Student: The target is a DUF4440 domain-containing protein from Nematoda.

Target sequence: MADGVQTAQIITEEVNGGGEWAFERGSYHLDGTKGRESGAYLQIWKKVDGVWLIHNDCFNVIKNAC

Starting nanobody sequence: EVQLQESGGGLVQAGGSLRLSCAASGSTFVILNAGWYRQAPGKQREVVAVIMASGLGSYVDSVKGRFTISRDNAKNTVYLQMNSLKPEDTAVYYCNVAVIAGRRYEEWGKGTLVTVSS

Backbone model:
């Protein structure tokens, strides 16, 4: 059943940074039982004792033109 | 809600290897970032490895060169390959994922015990 089959993608668009800071941004696409959703994410990473840890993130939904 | 199922723990001799798996299931979601954490008796839970959505991983110094975090987005599964295990690696290992599934939230696994005998 095609409408009940989960389709999920995450696509990294950029990873960049300097020193102890980095970010990753990209898009995501969900197509499943709750309809279609696409959006963008941004994650900010900080290096703490040699390990990159999430510092902040955000995302927003960008509806398809349908 | 997204549910996590960890597997691959057990008893192994020092110098041995284990592969932990964290399979995520549920209705329509993506995993942003994920990580493996561990808690030894009498200690606080500590980060072991983290993997970004891009697949880039980072590690606490005590496991660098021995552990590798990876992910398979098609299977919604996160792995921790643990080589050259030491008794000091004995702990309950927990998977953590950050997901988008209508909203952004984090989920934790129940933990899988790894015991490394000398």
């Amino acid at each position: 059943m095609a409408d009940g089959v989960q389709t999920a993608q995450i696509i990294t668009e950029e990873v960049n940074g300097g020193g102890e800071w980095a970010f990753e941004r990209g898009s995501y696409h969900l197509d499943g039982t709750k309809g279609r959703e696409s959006g963008a994410y941004l994650q900010i990473w900080k290096k703490v004792d040699g390990v990159w840890l999430i510092h902040n993130d955000c995302f927003n939904v960008i509806k398809n033109a349908c | 809600e997204v549910q996590l199922q960890e597997s691959g723990g057990g008893l192994v001799q020092a110098g041995g290897s284990l592969r932990l798996s964290c399979a995520a299931s549920g209705s329509t979601f993506v995993i942003l970032n994920a990580g493996w954490y561990r808690q030894a008796p009498g200690k606080q839970r500590e980060v072991v490895a983290v993997i970004m959505a891009s697949g880039l991983g980072s590690y606490v110094d005590s496991v660098k060169g021995r552990f590798t975090i990876s992910r398979d987005n098609a299977k919604n599964t996160v792995y921790l390959q643990m080589n050259s295990l030491k008794p000091e690696d004995t702990a309950v290992y927990y998977c953590n994922v950050a997901v988008i599934a209508g909203r952004r939230y984090e989920e934790w696994g129940k933990g899988t015990l790894v015991t490394v005998s000398s």

All structures and changes in binding here are computed predictions, unconfirmed by measurement.

The binder's Y59, in CDR2, only grazes target G50 and V51. Is Y59S predicted to improve binding?

Tutor: Yes, predicted binding improves, and Y59S is carried forward. Serine also makes little contact, but binder D61 gains a backbone hydrogen bond with target D49, despite their like charges. Removing the ring may let the neighbouring backbone settle closer.

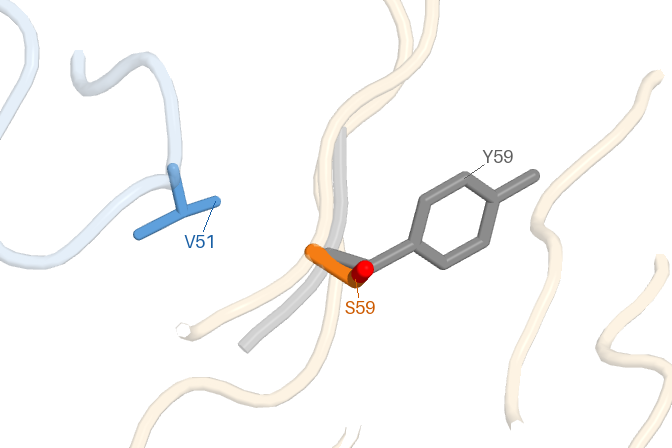
Y59S beside target V51, with the old side chain gray, the new one orange and target residues blue. Here and below, any dashes link polar atoms that lie close in one sampled model; only those that persist from model to model count as bonds in the text.

Student: In CDR1, N33 hydrogen-bonds to target Q43 and rests against W45 and I54. Does N33S disrupt the association?

Tutor: Yes, the modelled association suffers badly. Serine keeps the bond and the contact with target W45 but loses I54, and CDR2 loses some contact with target V51 and W52. Asparagine probably supplies fit as well as a hydrogen bond.

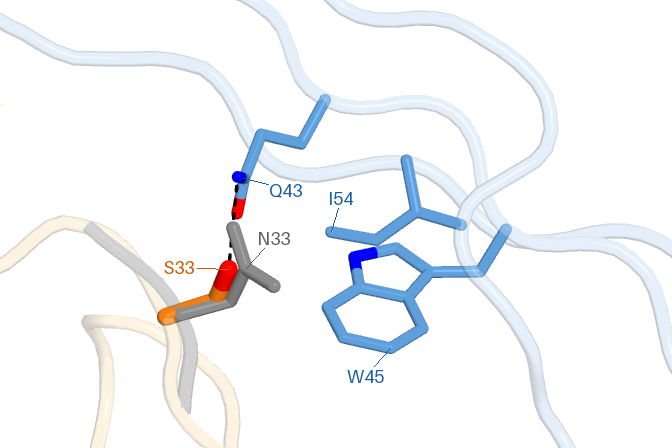
N33S with target Q43, W45 and I54.

Student: A53 in CDR2 sits against target I10 and Y41. Is A53L an improvement or a regression?

Tutor: A large predicted regression. Leucine reaches the same residues, but binder V30, L32 and S54 lose packing against target Q9, Y41 and T12, respectively. The extra bulk seems to push its neighbours away.

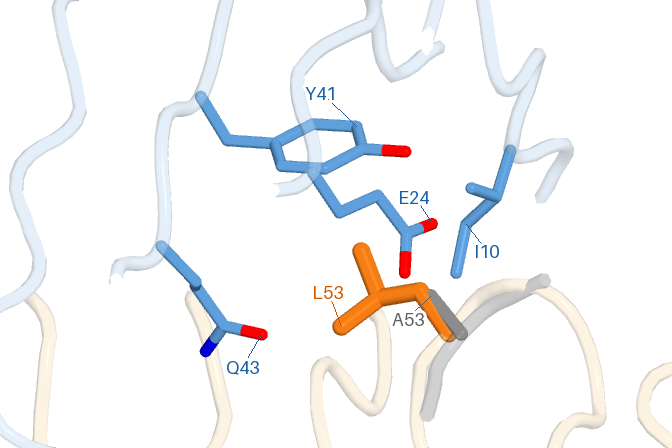
A53L among target I10, E24, Y41 and Q43.

Student: V30 in CDR1 contacts target A8, Q9, I10 and L30. In CDR3, I100 meets target Y28 and F59, while G102 brushes target L30. Does V30I/I100F/G102I weaken or strengthen the association?

Tutor: It weakens the computed association. Binder I30 loses target L30, F100 picks it up, and I102 reaches target A2. Larger hydrophobic groups may shift the loops unfavourably, though no single substitution can be blamed.

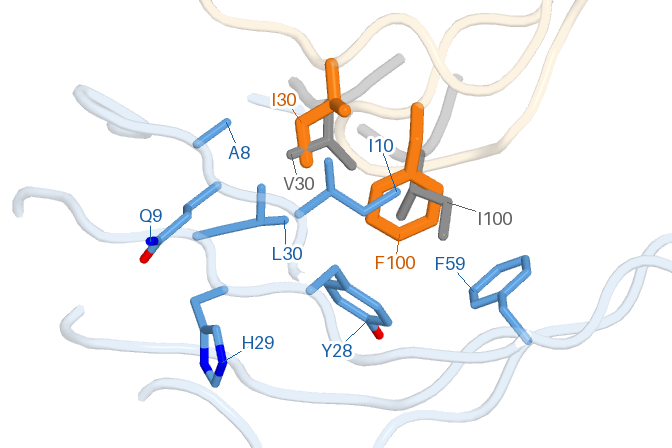
V30I and I100F with target A8, Q9, I10, Y28, L30 and F59.

Student: S58 in CDR2 touches target V51 and W52, hydrogen-bonding to the latter's backbone. R104 in CDR3 forms a salt bridge with target D57 and leans on F59. Does S58F/R104S loosen or tighten the grip?

Tutor: It greatly loosens the predicted grip. F58 keeps only target W52, and S104 only target F59. Losing the hydrogen bond and salt bridge is a likely cause, but their shares cannot be separated.

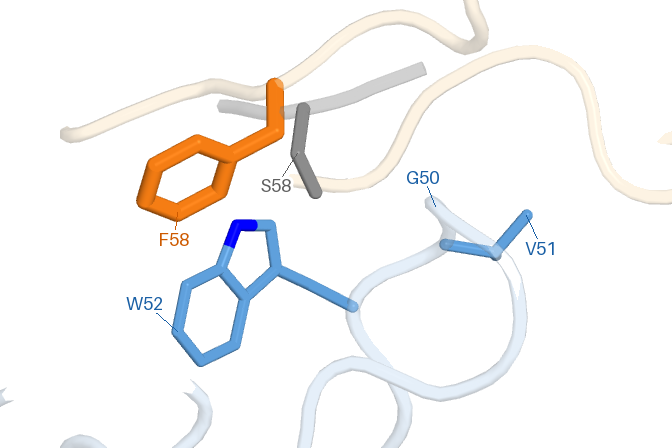
S58F beside target G50, V51 and W52.

Student: S54 in CDR2 touches target T12 and hydrogen-bonds to target E24 through both backbone and side chain. Does S54R improve on the best design so far?

Tutor: No, predicted binding declines. Arginine lies along target T12, V15 and E24 and keeps the backbone bond, but the side-chain bond disappears. Extra packing and a positive charge apparently cannot replace it.

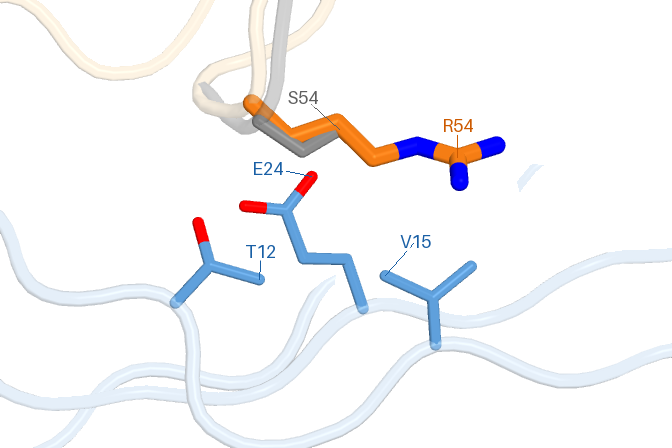
S54R with target T12, V15 and E24.

Student: Binder V30 lies against target A8, Q9, I10 and L30, and binder A53 against target I10 and Y41. Does V30K/A53E disrupt the association?

Tutor: Yes, it is predicted to do so severely. No reliable bound arrangement emerges, so the new contacts are unknown. Burying charges against largely nonpolar surface is plausibly too costly.

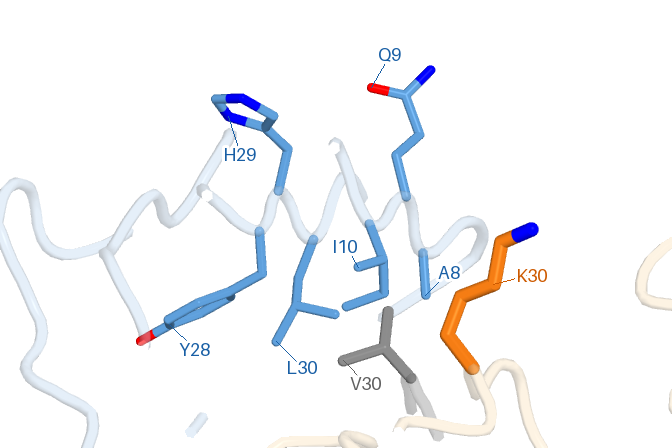
V30K with target A8, Q9, I10 and L30.

Student: F29 in CDR1 skims target A8 and L30, while binder S54 bonds to target E24. Is F29I/S54T an improvement or a regression?

Tutor: A large computed regression. I29 remains peripheral. T54 touches target T12, V15 and E24 but, despite its hydroxyl, loses the side-chain bond. Binder V30 also loses target A8 and Q9. Either branched replacement could be distorting its loop.

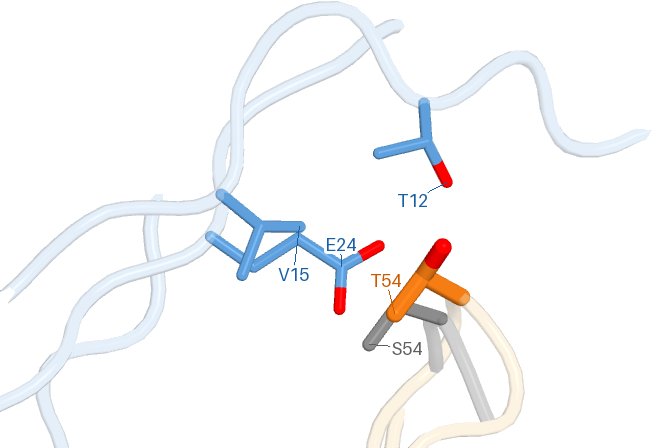
S54T beside target T12, V15 and E24.

Student: Binder I100 rests on target Y28 and F59. Does I100V weaken or strengthen the association?

Tutor: Neither, by prediction, so I100 stays. Valine keeps target Y28 and loses F59, while the binder's G102 backbone gains a hydrogen bond to target E37. The changes may offset each other.

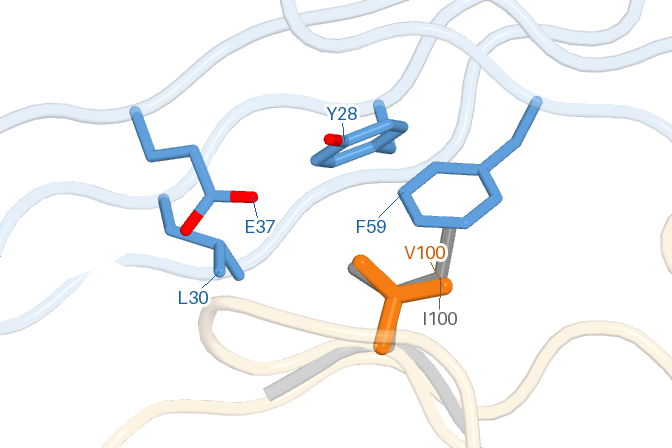
I100V with target Y28, L30, E37 and F59.

Student: L32 in CDR1 contacts target Y41, and binder G102 scarcely reaches target L30. Does L32T/G102H loosen or tighten the grip?

Tutor: It tightens the modelled grip, and both substitutions join Y59S in the best design so far. T32 now meets target I10. H102 contacts target L30, K34 and E37, hydrogen-bonding to E37, and the binder's S54 backbone regains a bond to target T12. Histidine plausibly uses surface that glycine cannot reach, but either substitution could supply the gain.

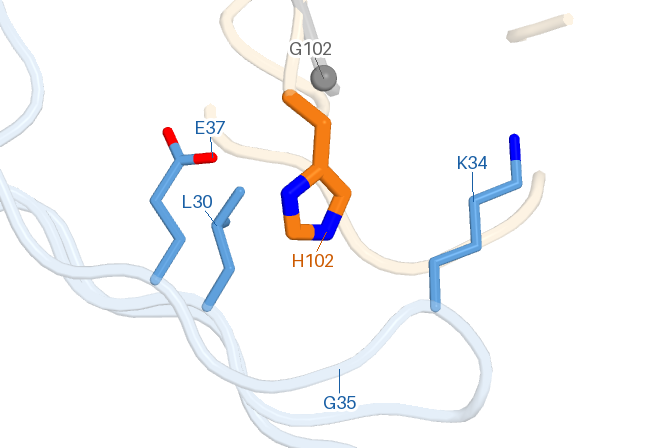
G102H among target L30, K34, G35 and E37.

Student: Binder V30 covers target A8, Q9 and I10. In CDR2, V50 touches target W45 and V51, and S58 bonds to the target's W52 backbone. Does V30F/V50Q/S58L improve binding?

Tutor: No, predicted binding falls sharply, and the mutant has no trustworthy placement on the target. Crowding by phenylalanine, a polar glutamine on hydrophobic surface and the missing serine hydroxyl are all possible causes.

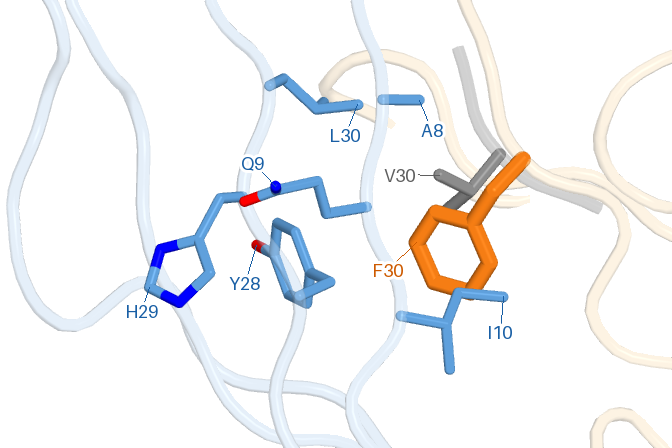
V30F with target A8, Q9, I10 and Y28.

Student: M52 in CDR2 nestles against target W45 and W52. Binder S58 also engages target W52, and R104 pairs with target D57. Does M52F/S58N/R104F disrupt the association?

Tutor: Yes, the computed association is much poorer. F52 adds target L53 and I54, and N58 keeps the hydrogen bond. F104 touches target D57 and F59 without a salt bridge, and binder N33 loses its bond to target Q43. Those polar losses may outweigh the added packing.

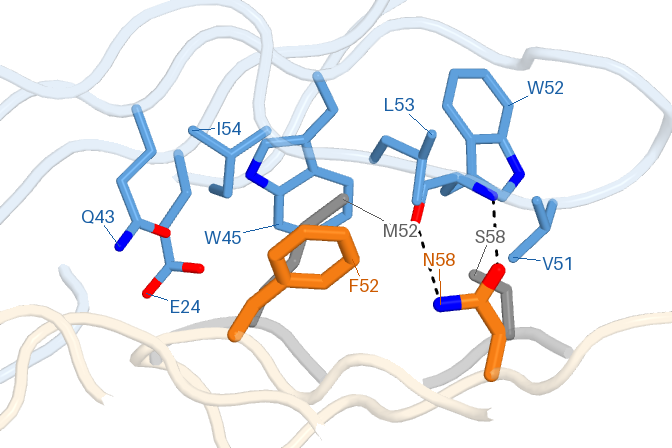
M52F and S58N with target Q43, W45, W52, L53 and I54.

Student: Binder F29 lightly touches target A8 and L30, and binder S54 now bonds to target T12 and E24. Is F29L/S54G an improvement or a regression?

Tutor: A large predicted regression. L29 grazes only target A8, G54 keeps only its backbone bond to target E24, and binder A53 loses target I10. The lost hydroxyl and glycine's flexibility are plausible causes, though F29L may contribute.

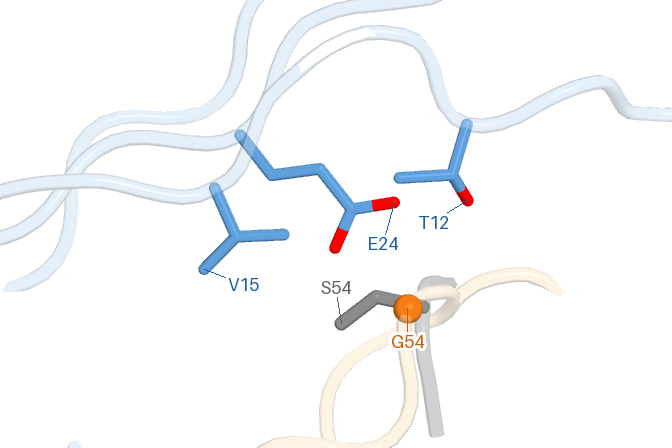
S54G near target T12, V15 and E24.

Student: Binder A53 still fits against target I10 and Y41. Does A53Y weaken or strengthen the association?

Tutor: It greatly weakens the modelled association. Tyrosine touches target I10 and hydrogen-bonds to its backbone, but loses Y41, while binder T28, V30 and S54 shed contacts. As with leucine, the space seems too small.

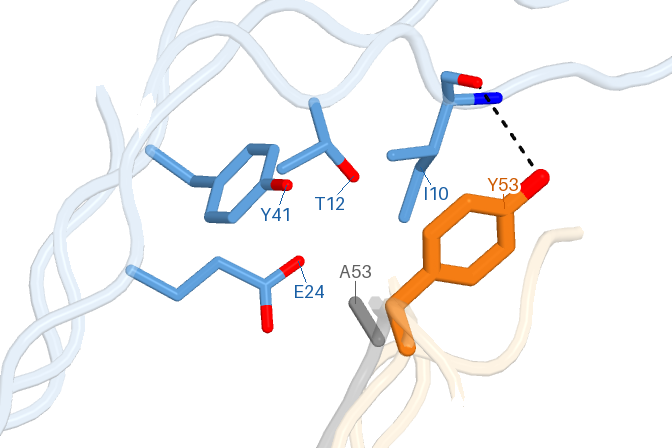
A53Y among target I10, T12, E24 and Y41.

Student: T28 in CDR1 hydrogen-bonds to target Q6 and touches A8 and L30. Does T28R loosen or tighten the grip?

Tutor: Neither; the predicted grip is essentially unchanged, and the mutant is set aside. Arginine moves to target D31 and G32, while binder H102 loses target L30 and K34. It looks like an even trade.

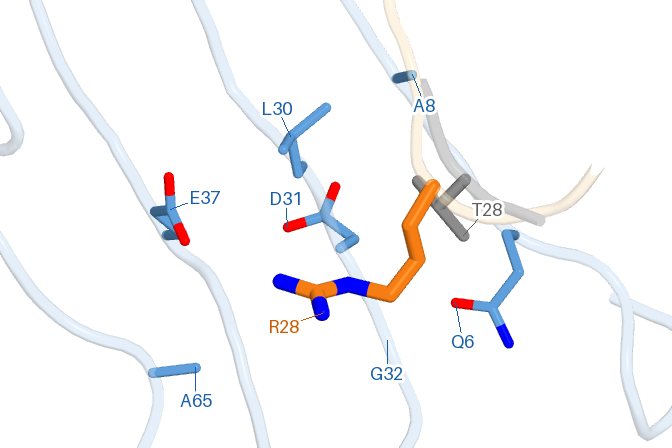
T28R with target Q6, A8, L30, D31 and G32.

Student: Binder S54 retains its bonds to target T12 and E24. Does S54H improve binding?

Tutor: No, predicted binding is on a par, so serine stays. Histidine contacts target T12, V15 and E24, keeping both backbone and side-chain bonds to E24. Arginine, threonine and glycine all lose that side-chain bond, suggesting it matters more than size.

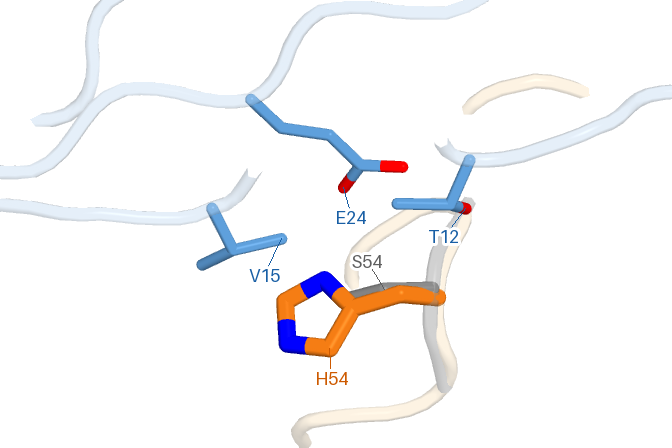
S54H beside target T12, V15 and E24.

Student: Binder T28 contacts target Q6, A8 and L30. In CDR3, R103 only brushes target F59, and E106 has no lasting contact. Is T28R/R103N/E106D an improvement or a regression?

Tutor: A predicted improvement, and all three are kept. R28 lies against target L30 and hydrogen-bonds to its backbone. Binder T32 gains a bond to target Q43, while H102 again loses target L30 and K34. Since T28R alone is neutral, the CDR3 substitutions probably contribute, but N103 and D106 gain no contacts that explain how.

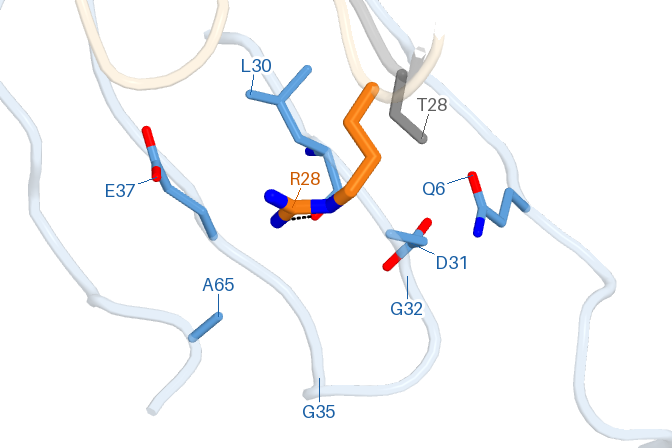
T28R with target Q6, L30, D31 and G32.

Student: Which design is best overall?

Tutor: The T28R/L32T/Y59S/G102H/R103N/E106D mutant, predicted to bind far better than the start, with a confidently modelled interface.

Final sequence: EVQLQESGGGLVQAGGSLRLSCAASGSRFVITNAGWYRQAPGKQREVVAVIMASGLGSSVDSVKGRFTISRDNAKNTVYLQMNSLKPEDTAVYYCNVAVIAHNRYDEWGKGTLVTVSS

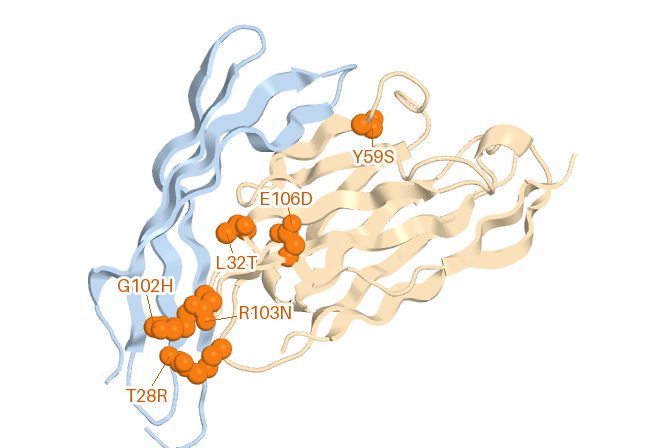
The final complex, with the target pale blue, the binder pale orange and side chains that differ from the start as orange spheres.

Student: What does this target want from a binder?

Tutor: The predictions favor modest nonpolar side chains on its strands: binder V30 on target A8 to I10, V47 on target V51 and L53, V50 and M52 around target W45, and isoleucine or valine at 100 on target Y28. Position 53 does best as a small alanine.

They also favor well-placed polar groups: binder N33 at target Q43, serine or histidine at 54 bonding to target E24, S58 at the target's W52 backbone, and R104 at target D57. The evidence for the last two comes from combined substitutions, as does that for T32, H102 and R28, which bond to target Q43, E37 and the L30 backbone, respectively. At binder position 59, serine is preferred to tyrosine.

They disfavor enlarging binder A53, shortening N33 to serine, charging positions 30 and 53 together, and giving up the bonds to target E24, Q43, W52 or D57 for extra bulk.